# Mutating an antibody against Mini-ribonuclease 3

The target is Mini-ribonuclease 3 from Bacillales: MSGPFNLESAWFPYEPSKPARLLSPLVLAYAGDAIYEVAVRQYLISLPNLRPNHLHRTATGLVSAKAQSTILAYLEPKLTDEEKDVARQGRNAKSGTIPKNADVLEYRHATAFECLIGHLYYTGQQARIRELVDSSIQFMMNRPK

The starting binder is an antibody Fv: VH: QVQLVQSGAEVKKPGSSVKVSCKASGGTLSNSVVSWVRQAPGQGLEWMGWIGFLTGVPNYAQKFQGRVIITADESSNTAYMELNSLKSEDTAVYYCAKRRYRTVSTSGGPGIGGFDIWGQGTMVTVSS VL: DIVLTQTPLSLPVSLGDQASISCRSSQSIDLSNPFNEFHWYLQKPGQSPKLLIYKVSNRYSGVPDRFSGSGSGTDFTLKISRVEAEDLGVYFCSQDTPNNLVTFGAGTKLELK

Predicted complex (target, then binder):
């Protein structure tokens, strides 16, 4: 039987073209967006209801900019100083355009959260990603109201 | 070492508002979460809410929802708590306290929890 | 909300006594979740509260080894092996869990007989 999944060696042999510390916050957020989405989808597929409409609606409630902003506020008291510094770089990063109709703070917080996830990924901190993501999913699924 | 210095004591009339400041010296609040905790004379501690300087999104105890506004100003290294529609039972000492999750622990955990630094307290007296 | 019930509310002691303070939570606190936290604070007369024990059993910097914390689930205990004069004051337990935010116990006043 296979051992634990290893993201760096298991599927794709594509190393970043720069050391992780030289990847921009927006590049880290670009990767973190996908990594978090994979985790969310894997979680939802572990549950009984696999209807496509249900999966789509539930995933949107976990991966939207509003959801990620709520998650970042929830995580903030439990982040390390390094993690907060990285999230701040994502929050402060200037993207060319914010989607029309997007809440500016929600968009910036979502970018901060994704930047944090991307950073942890490219620095090999996979156990920390699992801890933060699992806590975030459980929080969002069990919120009052 | 970070120190939290609060604004001075205030005397207020019922129905008015008070805004208490909490400024850090000897370090930055940029990586901090600041809580507001009050203590009525002779009573216990009552948590009001917190705010982190990363998101600036407050979280309030349900009792104070709708009456309290907690804000963070990273540029001035200051947190604020505003309490509206004051009543005599709001007479208390108001504390700010900060929390910082650290990766180093001598006790085998991932870091220190709880509120490790407290301000000196601000007495707010509500009387006619 | 999680309600923390401290007993006793007043604990008269002589110097050198052992002291034990109980804190009971209205809901189980699952400590296998690293985001669920339980702490003890001491407020000496005329002072701000100070962190005493964090995450159930860890002494904060400068806290003497005569203080120990323990517990799990709904039952938590703070013990002082030999009470000294500087230990007098009010002890508060506190919980910090994601869905219930922060709550404090009502306090236990440790005072001389």
């Amino acid at each position: 039987m296979s051992g634990p999944f290893n993201l760096e060696s298991a599927w794709f042999p594509y190393e970043p073209s720069k050391p992780a510390r030289l990847l921009s916050p927006l590049v880290l957020a670009y990767a973190g967006d996908a990594i978090y989405e994979v985790a969310v989808r894997q979680y939802l597929i572990s549950l009984p209801n696999l209807r496509p409409n249900h999966l789509h609606r539930t995933a949107t409630g976990l991966v939207s900019a509003k959801a990620q902003s709520t998650i970042l506020a929830y995580l903030e008291p439990k982040l390390t100083d390094e993690e907060k510094d990285v999230a701040r770089q994502g929050r402060n990063a200037k993207s060319g355009t914010i989607p029309k109709n997007a809440d500016v703070l929600e968009y910036r917080h979502a970018t901060a959260f994704e930047c944090l996830i991307g950073h942890l990924y490219y620095t090999g901190q996979q156990a920390r990603i699992r801890e933060l993501v699992d806590s975030s999913i459980q929080f969002m699924m069990n919120r009052p109201k | 070492q970070v120190q939290l210095v609060q604004s001075g004591a205030e005397v207020k009339k019922p129905g008015s508002s008070v805004k208490v400041s909490c400024k850090a010296s000897g370090g930055t609040l940029s990586n901090s979460v600041v809580s507001w905790v009050r203590q009525a004379p002779g009573q216990g501690l009552e948590w009001m809410g917190w705010i982190g300087f990363l998101t600036g999104v407050p979280n309030y105890a349900q009792k104070f929802q709708g009456r309290v506004i907690i804000t963070a100003d990273e540029s001035s290294n200051t947190a604020y708590m505003e309490l509206n529609s004051l009543k005599s039972e709001d007479t208390a000492v108001y504390y700010c306290a900060k929390r910082r999750y650290r990766t180093v622990s001598t006790s085998g955990g991932p870091g220190i929890g709880g509120f490790d630094i407290w301000g000196q307290g601000t007495m707010v007296t509500v009387s006619s | 909300d999680i309600v923390l019930t401290q007993t006793p509310l007043s604990l008269p002691v002589s110097l050198g006594d052992q002291a034990s303070i109980s804190c009971r939570s209205s809901q189980s606190i699952d400590l296998s979740n690293p985001f669920n936290e339980f702490h003890w604070y001491l407020q000496k007369p005329g002072q701000s509260p100070k962190l005493l024990i964090y995450k159930v059993s860890n002494r904060y910097s400068g806290v003497p080894d005569r203080f120990s914390g323990s517990g799990s689930g709904t039952d938590f205990t703070l013990k002082i092996s030999r009470v000294e004069a500087e230990d007098l004051g009010v002890y508060f337990c506190s919980q910090d869990t994601p869905n219930n935010l922060v709550t404090f116990g009502a306090g236990t006043k440790l005072e001389l007989k």

The site is mostly helical, taking in the target's Leu72 to Arg91, His109, and Arg128 to Phe139. Binder residues carry H: or L: for the heavy or light chain, numbered sequentially along each; target residues have no prefix.

Every structure and binding effect here is computed, and none is measured. Each trial mutates the parent sequence, the best design so far, and is compared with it.

## CDR-H2 and the helix around Glu76

Problem: Does H:G52R with H:Y101I bind better or worse than the parent sequence?

Solution: Far worse, the prediction says, and no reliable pose emerges. H:Gly52 only grazes Glu76, while H:Tyr101 brushes Leu79 and Asp81. Glycine often sits where a side chain cannot fit, so arginine may crowd the loop.

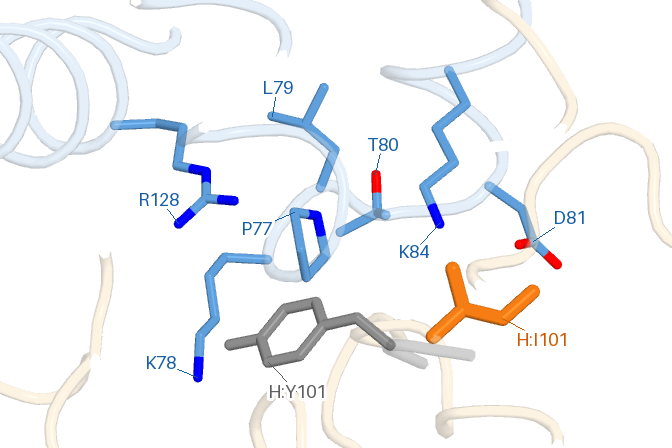
H:Y101I near Leu79 and Asp81, overlaid on the parent's pose, with the old side chain gray, the new one orange and target residues blue. In every panel, a dashed line is a polar contact in that particular model; a bond that most other predictions lack is treated as absent in the text.

Problem: Is H:G52Y with H:T55M harmful or helpful?

Solution: Very harmful to predicted binding, again leaving the pose uncertain. In the parent, H:Thr55 nestles against Leu72, Ala73 and His109 and hydrogen-bonds to Glu76. Methionine lacks its hydroxyl, and tyrosine adds bulk at H:52; either could be responsible.

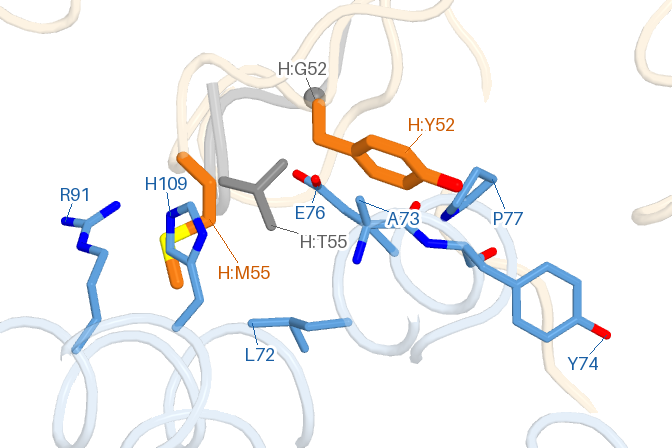
H:G52Y and H:T55M near Ala73, Glu76 and His109, overlaid on the parent's pose.

Problem: With H:V57Y and L:F35R, would the binder hold on more firmly?

Solution: No, much less firmly in the model. H:Tyr57 reaches beyond Ala73 to Leu105 and His109. L:Arg35 hydrogen-bonds to Glu131 and Ser135 but gives up phenylalanine's contacts with Leu75 and Leu132. Polar bonds may be poor payment for that hydrophobic packing.

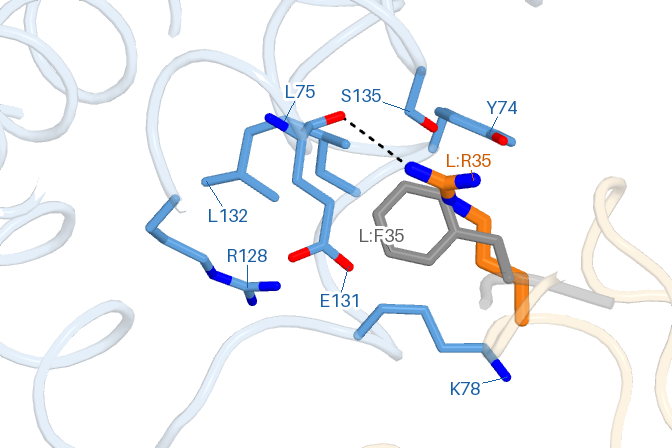
L:F35R among Leu75, Lys78, Glu131, Leu132 and Ser135.

## CDR-H1 and the charged surface beside it

Problem: Would H:N31S with H:Y101R compromise the hold?

Solution: Yes, it is predicted to weaken. H:Ser31 keeps asparagine's contacts with Lys84 but loses those with Asp81, Asp85 and Arg88. H:Arg101 gains a salt bridge to Asp81, which apparently does not rescue the pair.

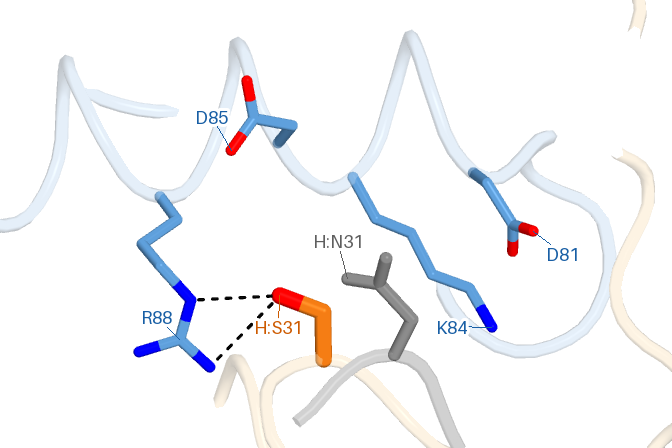
H:N31S beside Asp81, Lys84, Asp85 and Arg88.

Problem: Where does H:V33K with H:R100L stand for binding?

Solution: Far behind the parent sequence, as modelled. H:Val33 rests on Glu76 and Pro77, whereas lysine retains only Pro77. H:100 makes no lasting contact either way. The binder shifts, and H:Arg99 loses its hydrogen bond to Pro77's backbone. A long, charged side chain may fit poorly in valine's place.

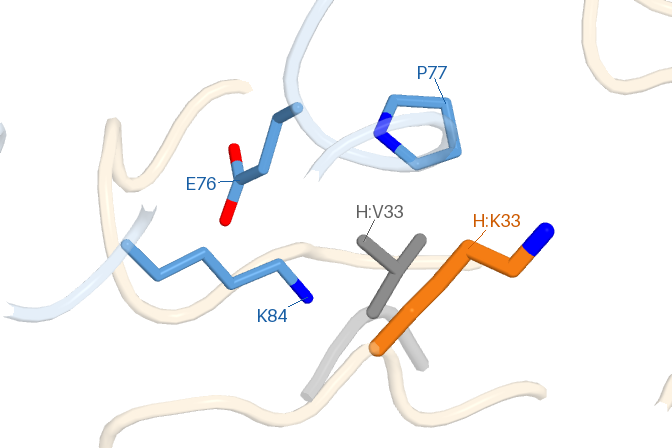
H:V33K beside Glu76 and Pro77.

Problem: What is the verdict on H:N31D with L:E37Y?

Solution: Favourable; predicted binding goes up, and this becomes the parent sequence. H:Asp31 keeps only the backbone hydrogen bond to Lys84. L:Tyr37 trades a salt bridge with Lys78 for packing against it, plausible because much of lysine is hydrocarbon. Elsewhere, H:Trp50 picks up Tyr74 while H:Thr55 loses its bonds to Glu76. Neither mutation can be credited alone.

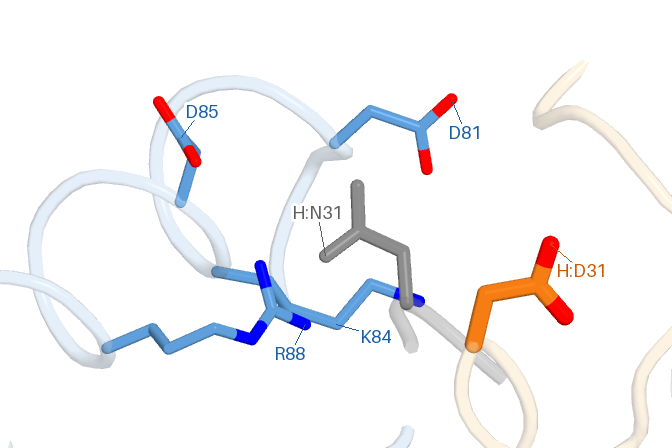
H:N31D beside Asp81, Lys84, Asp85 and Arg88.

## Where both chains meet Tyr74 to Lys78

Problem: Do H:W50F, H:G52H, H:T55Y and L:N33R together improve or reduce binding?

Solution: Predicted binding drops sharply, with no dependable pose. H:Trp50 lies against Tyr74 and Pro77 and hydrogen-bonds to Ala73's backbone, a bond phenylalanine's ring cannot make. H:52 and H:55 both grow beside the same helix, suggesting crowding. L:Asn33 only skims Glu131 and Asp134.

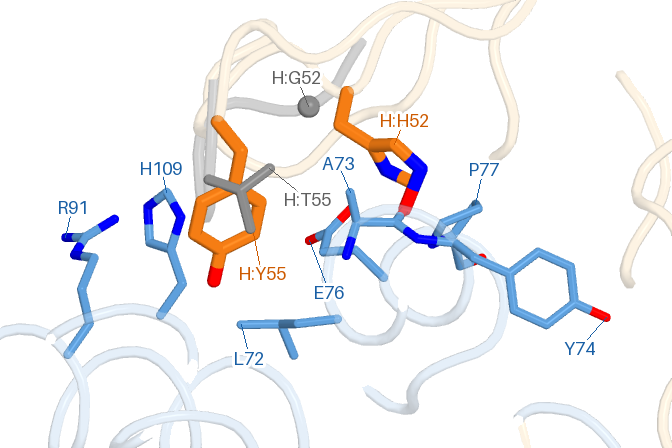
H:G52H and H:T55Y near Ala73, Glu76 and His109.

Problem: Are L:P34G, L:Y37F, L:N99T and L:L101F collectively helpful or harmful?

Solution: Very harmful, by prediction. The pose moves, and L:34 lets go of Glu131, L:37 of Lys78, and L:101 of Tyr74 and Phe139. L:99 swaps a glancing contact with Asn142 for one with Lys78. Replacing rigid proline with flexible glycine may loosen CDR-L1.

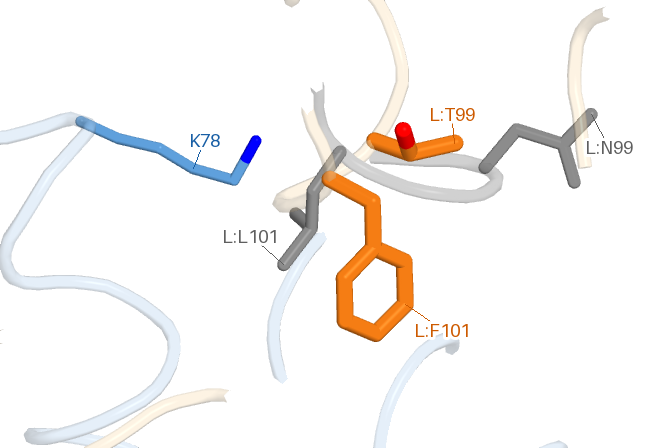
L:L101F and L:N99T with Lys78, the old binder overlaid on the new pose.

Problem: Would H:G52F with L:P98L give a firmer grip?

Solution: No, a far weaker one is expected, and the model cannot place the binder confidently. L:Pro98 sits against Tyr74, Gln138 and Phe139, where leucine could alter the loop's shape. Yet H:Gly52 is also replaced again, which alone might suffice.

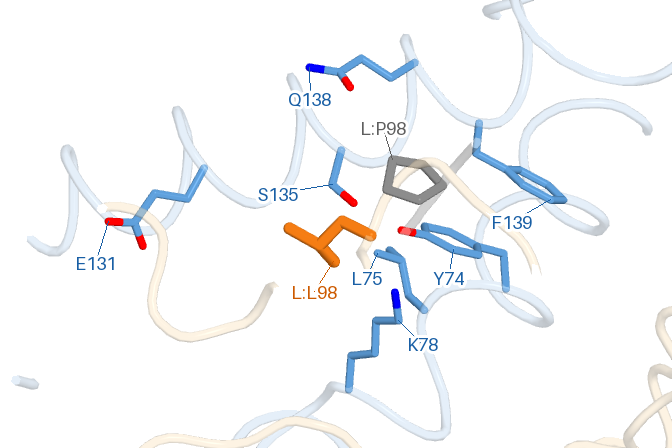
L:P98L near Tyr74, Gln138 and Phe139, overlaid on the parent's pose.

Problem: Is H:V57I with L:F35E likely to loosen the hold?

Solution: Yes, the computed hold weakens. H:Ile57 keeps Ala73 and adds His109. In a shifted pose, L:Glu35 forms a salt bridge with Lys78, but sits near the like-charged Glu131 and loses the packing on Leu75 and Leu132. Both charges have now fared poorly here, each alongside an H:57 mutation, hinting that the spot prefers a hydrophobic ring.

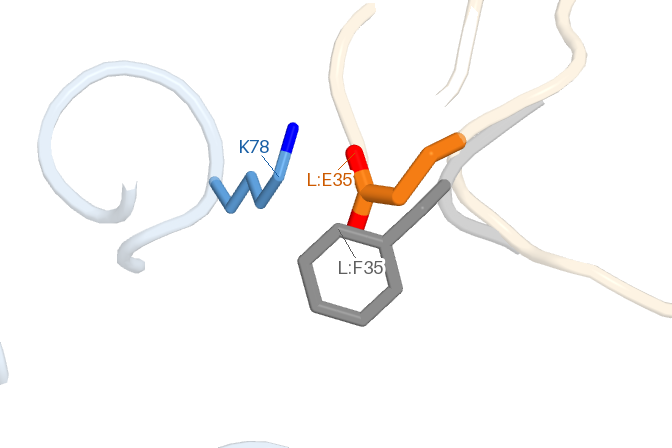
L:F35E with Lys78, the old binder overlaid on the new pose.

Problem: How does the variant with H:F53Y, L:P34I, L:D96E and L:L101I rank for binding?

Solution: Behind the parent sequence in the prediction. H:53 keeps its backbone bonds to Glu76 and Arg91, and L:34 still touches Glu131. But the binder shifts, L:96 loses its salt bridge to Lys78, and L:101 leaves Tyr74 and Phe139. Even conservative swaps change reach and branching, which may matter here.

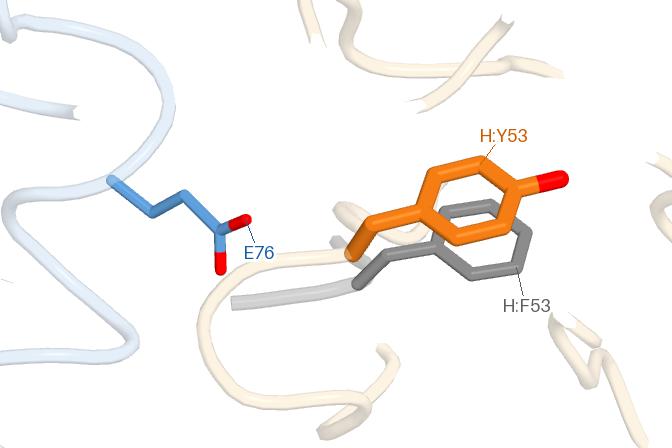
H:F53Y beside Glu76.

## The heavy-chain loops along Asp81 to Arg91

Problem: What verdict does H:L29S with H:D31S earn?

Solution: Favourable; modelled binding rises, and both mutations join the parent sequence. H:29 has no stable target contact before or after. H:Ser31 adds packing on Lys84 and removes a negative charge near Asp81 and Asp85, which may help. Serine here also appeared in a losing pair, so its partners seem to matter. The pose shifts and H:Thr55 regains its bonds to Glu76, though that happened in weaker variants too.

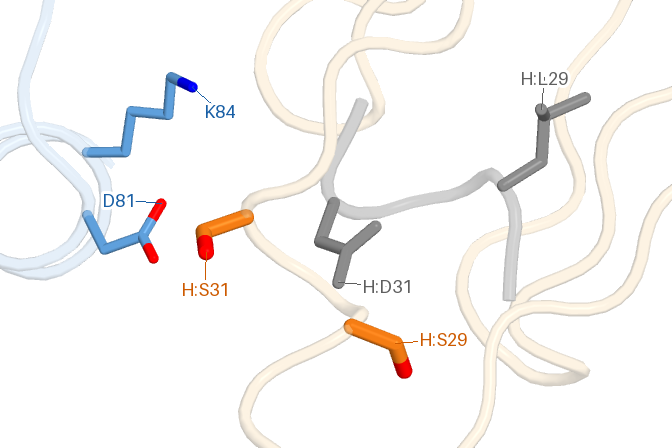
H:D31S and H:L29S with Asp81 and Lys84.

Problem: Is binding better or worse with H:S31N, H:G52E, H:S107G and H:G108R?

Solution: Much worse, as computed, without a trustworthy pose. H:Ser31 contacts Lys84 in the parent, while H:Ser107 and H:Gly108 merely brush the helix carrying Glu131. The likeliest culprit is H:Glu52, which would bring both bulk and like charge toward Glu76.

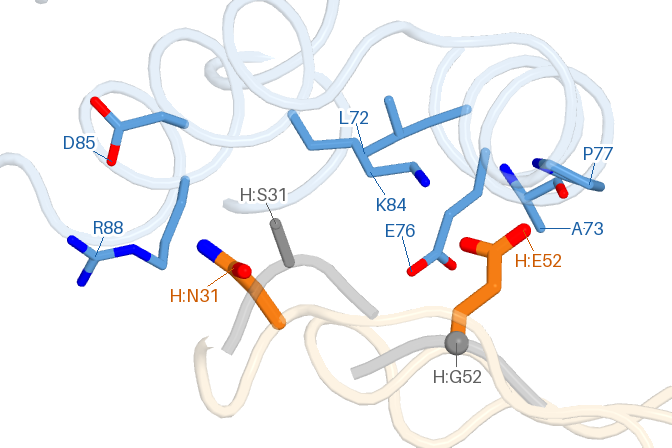
H:S31N and H:G52E near Glu76 and Lys84, overlaid on the parent's pose.

Problem: Do H:S32G, H:L54Y, H:Y101V and H:G108E help or harm?

Solution: They greatly harm predicted binding, and the pose is unresolved. H:Leu54 fits among Leu72, Glu76, Ala87 and Arg88, a space tyrosine may overfill. Valine's side chain cannot hydrogen-bond to Pro77's backbone as H:Tyr101 now does. H:Ser32 and H:Gly108 have only marginal contacts to lose.

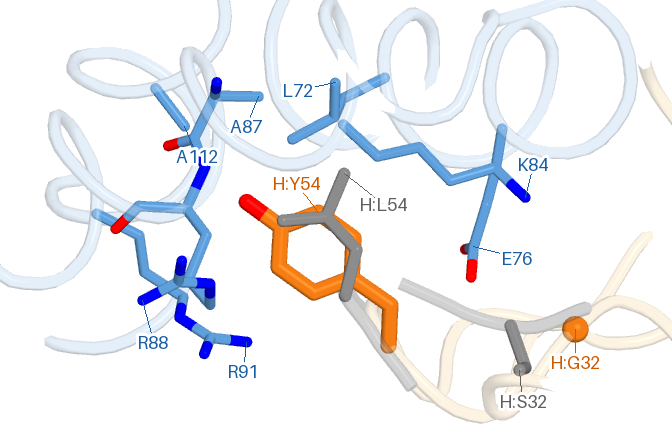
H:L54Y and H:S32G near Leu72, Glu76, Ala87 and Arg88.

Problem: Given H:R100S, H:Y101Q, H:T103L and H:P110L, would the binder hold more firmly?

Solution: Yes, more firmly in the model, and all four carry forward. H:Gln101 hydrogen-bonds to Asp81's backbone, replacing tyrosine's contacts with Pro77 and Thr80. H:100 stays off the target, and H:103 and H:110 lose faint contacts with Glu82 and Lys78. The contacts do not clearly explain the gain.

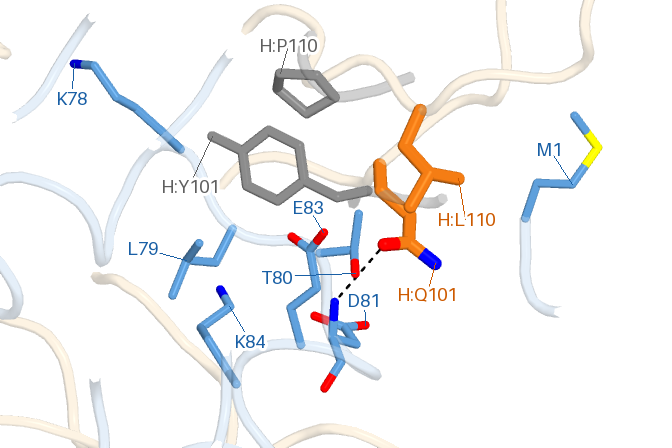
H:Y101Q and H:P110L near Lys78, Thr80 and Asp81.

Problem: Would H:S31K with H:L110M compromise binding?

Solution: Probably; the predicted hold slackens. H:Met110 reaches Met1, and H:Lys31 adds packing on Asp85 but loses serine's hydrogen bond to Arg88. Lysine forms no salt bridge, and its charge may be unwelcome near Lys84 and Arg88.

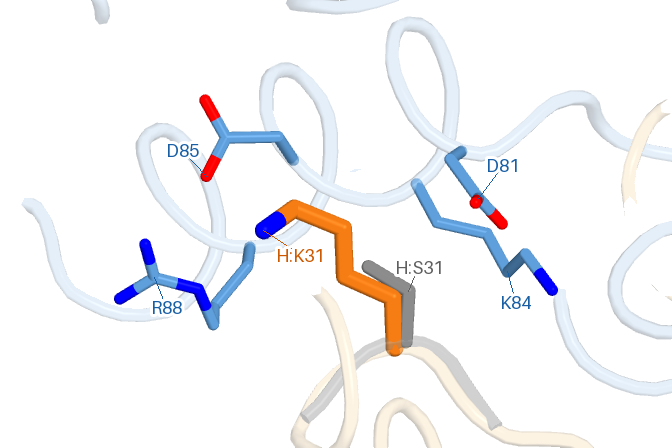
H:S31K beside Asp81, Lys84, Asp85 and Arg88.

Problem: Where does H:S31N with H:L54F place against the parent sequence?

Solution: Far behind in predicted binding. H:Asn31 adds hydrogen bonds to Asp81's backbone and Asp85. H:Phe54 keeps leucine's backbone bonds but packs against Arg91 instead of Glu76. These contacts hardly explain so large a drop, though the earlier tyrosine variant also suggests that rings fit poorly at H:54.

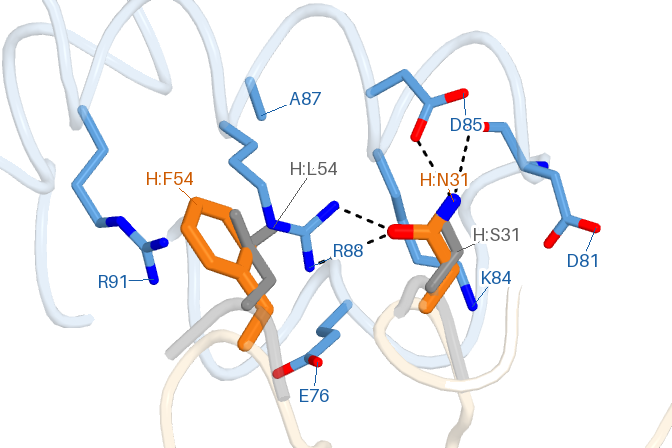
H:L54F and H:S31N near Glu76, Lys84, Arg88 and Arg91.

## What this target wants

The best design is: VH: QVQLVQSGAEVKKPGSSVKVSCKASGGTSSSSVVSWVRQAPGQGLEWMGWIGFLTGVPNYAQKFQGRVIITADESSNTAYMELNSLKSEDTAVYYCAKRSQRLVSTSGGLGIGGFDIWGQGTMVTVSS VL: DIVLTQTPLSLPVSLGDQASISCRSSQSIDLSNPFNYFHWYLQKPGQSPKLLIYKVSNRYSGVPDRFSGSGSGTDFTLKISRVEAEDLGVYFCSQDTPNNLVTFGAGTKLELK

It differs from the start by H:L29S, H:N31S, H:R100S, H:Y101Q, H:T103L, H:P110L and L:E37Y. Its predicted binding is far better, with a confidently modelled interface.

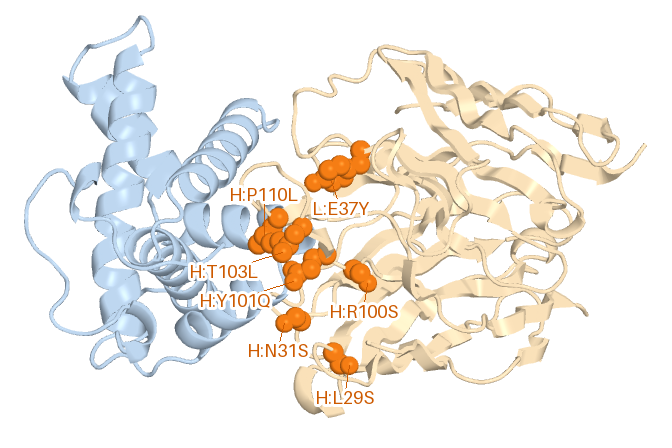
The final complex, target pale blue and binder pale orange, with side chains that differ from the start as orange spheres.

Every trial combines mutations, so preferences at single positions remain inferences. The predictions favor a compact CDR-H2: glycine at H:52, leucine at H:54 against Leu72 and Ala87, and threonine at H:55 bonding to Glu76. Nearby, they retain H:Val33 and H:Trp50 on Pro77, and H:Glu74 paired with Arg88 and Arg91.

Along the charged stretch from Asp81 to Arg88, they lean toward neutral polar side chains, with serine at H:31 and glutamine at H:101. On the light chain, they favor phenylalanine at L:35 against Lys78, Glu131 and Ser135, with prolines kept at L:34 and L:98.

The changes to avoid, on these predictions, are any side chain at H:52, aromatic rings at H:54, extra bulk at H:55, lysine at H:31 or H:33, and charge at L:35. A new salt bridge or hydrogen bond is not enough in itself, since several variants gain one and are still predicted to bind worse.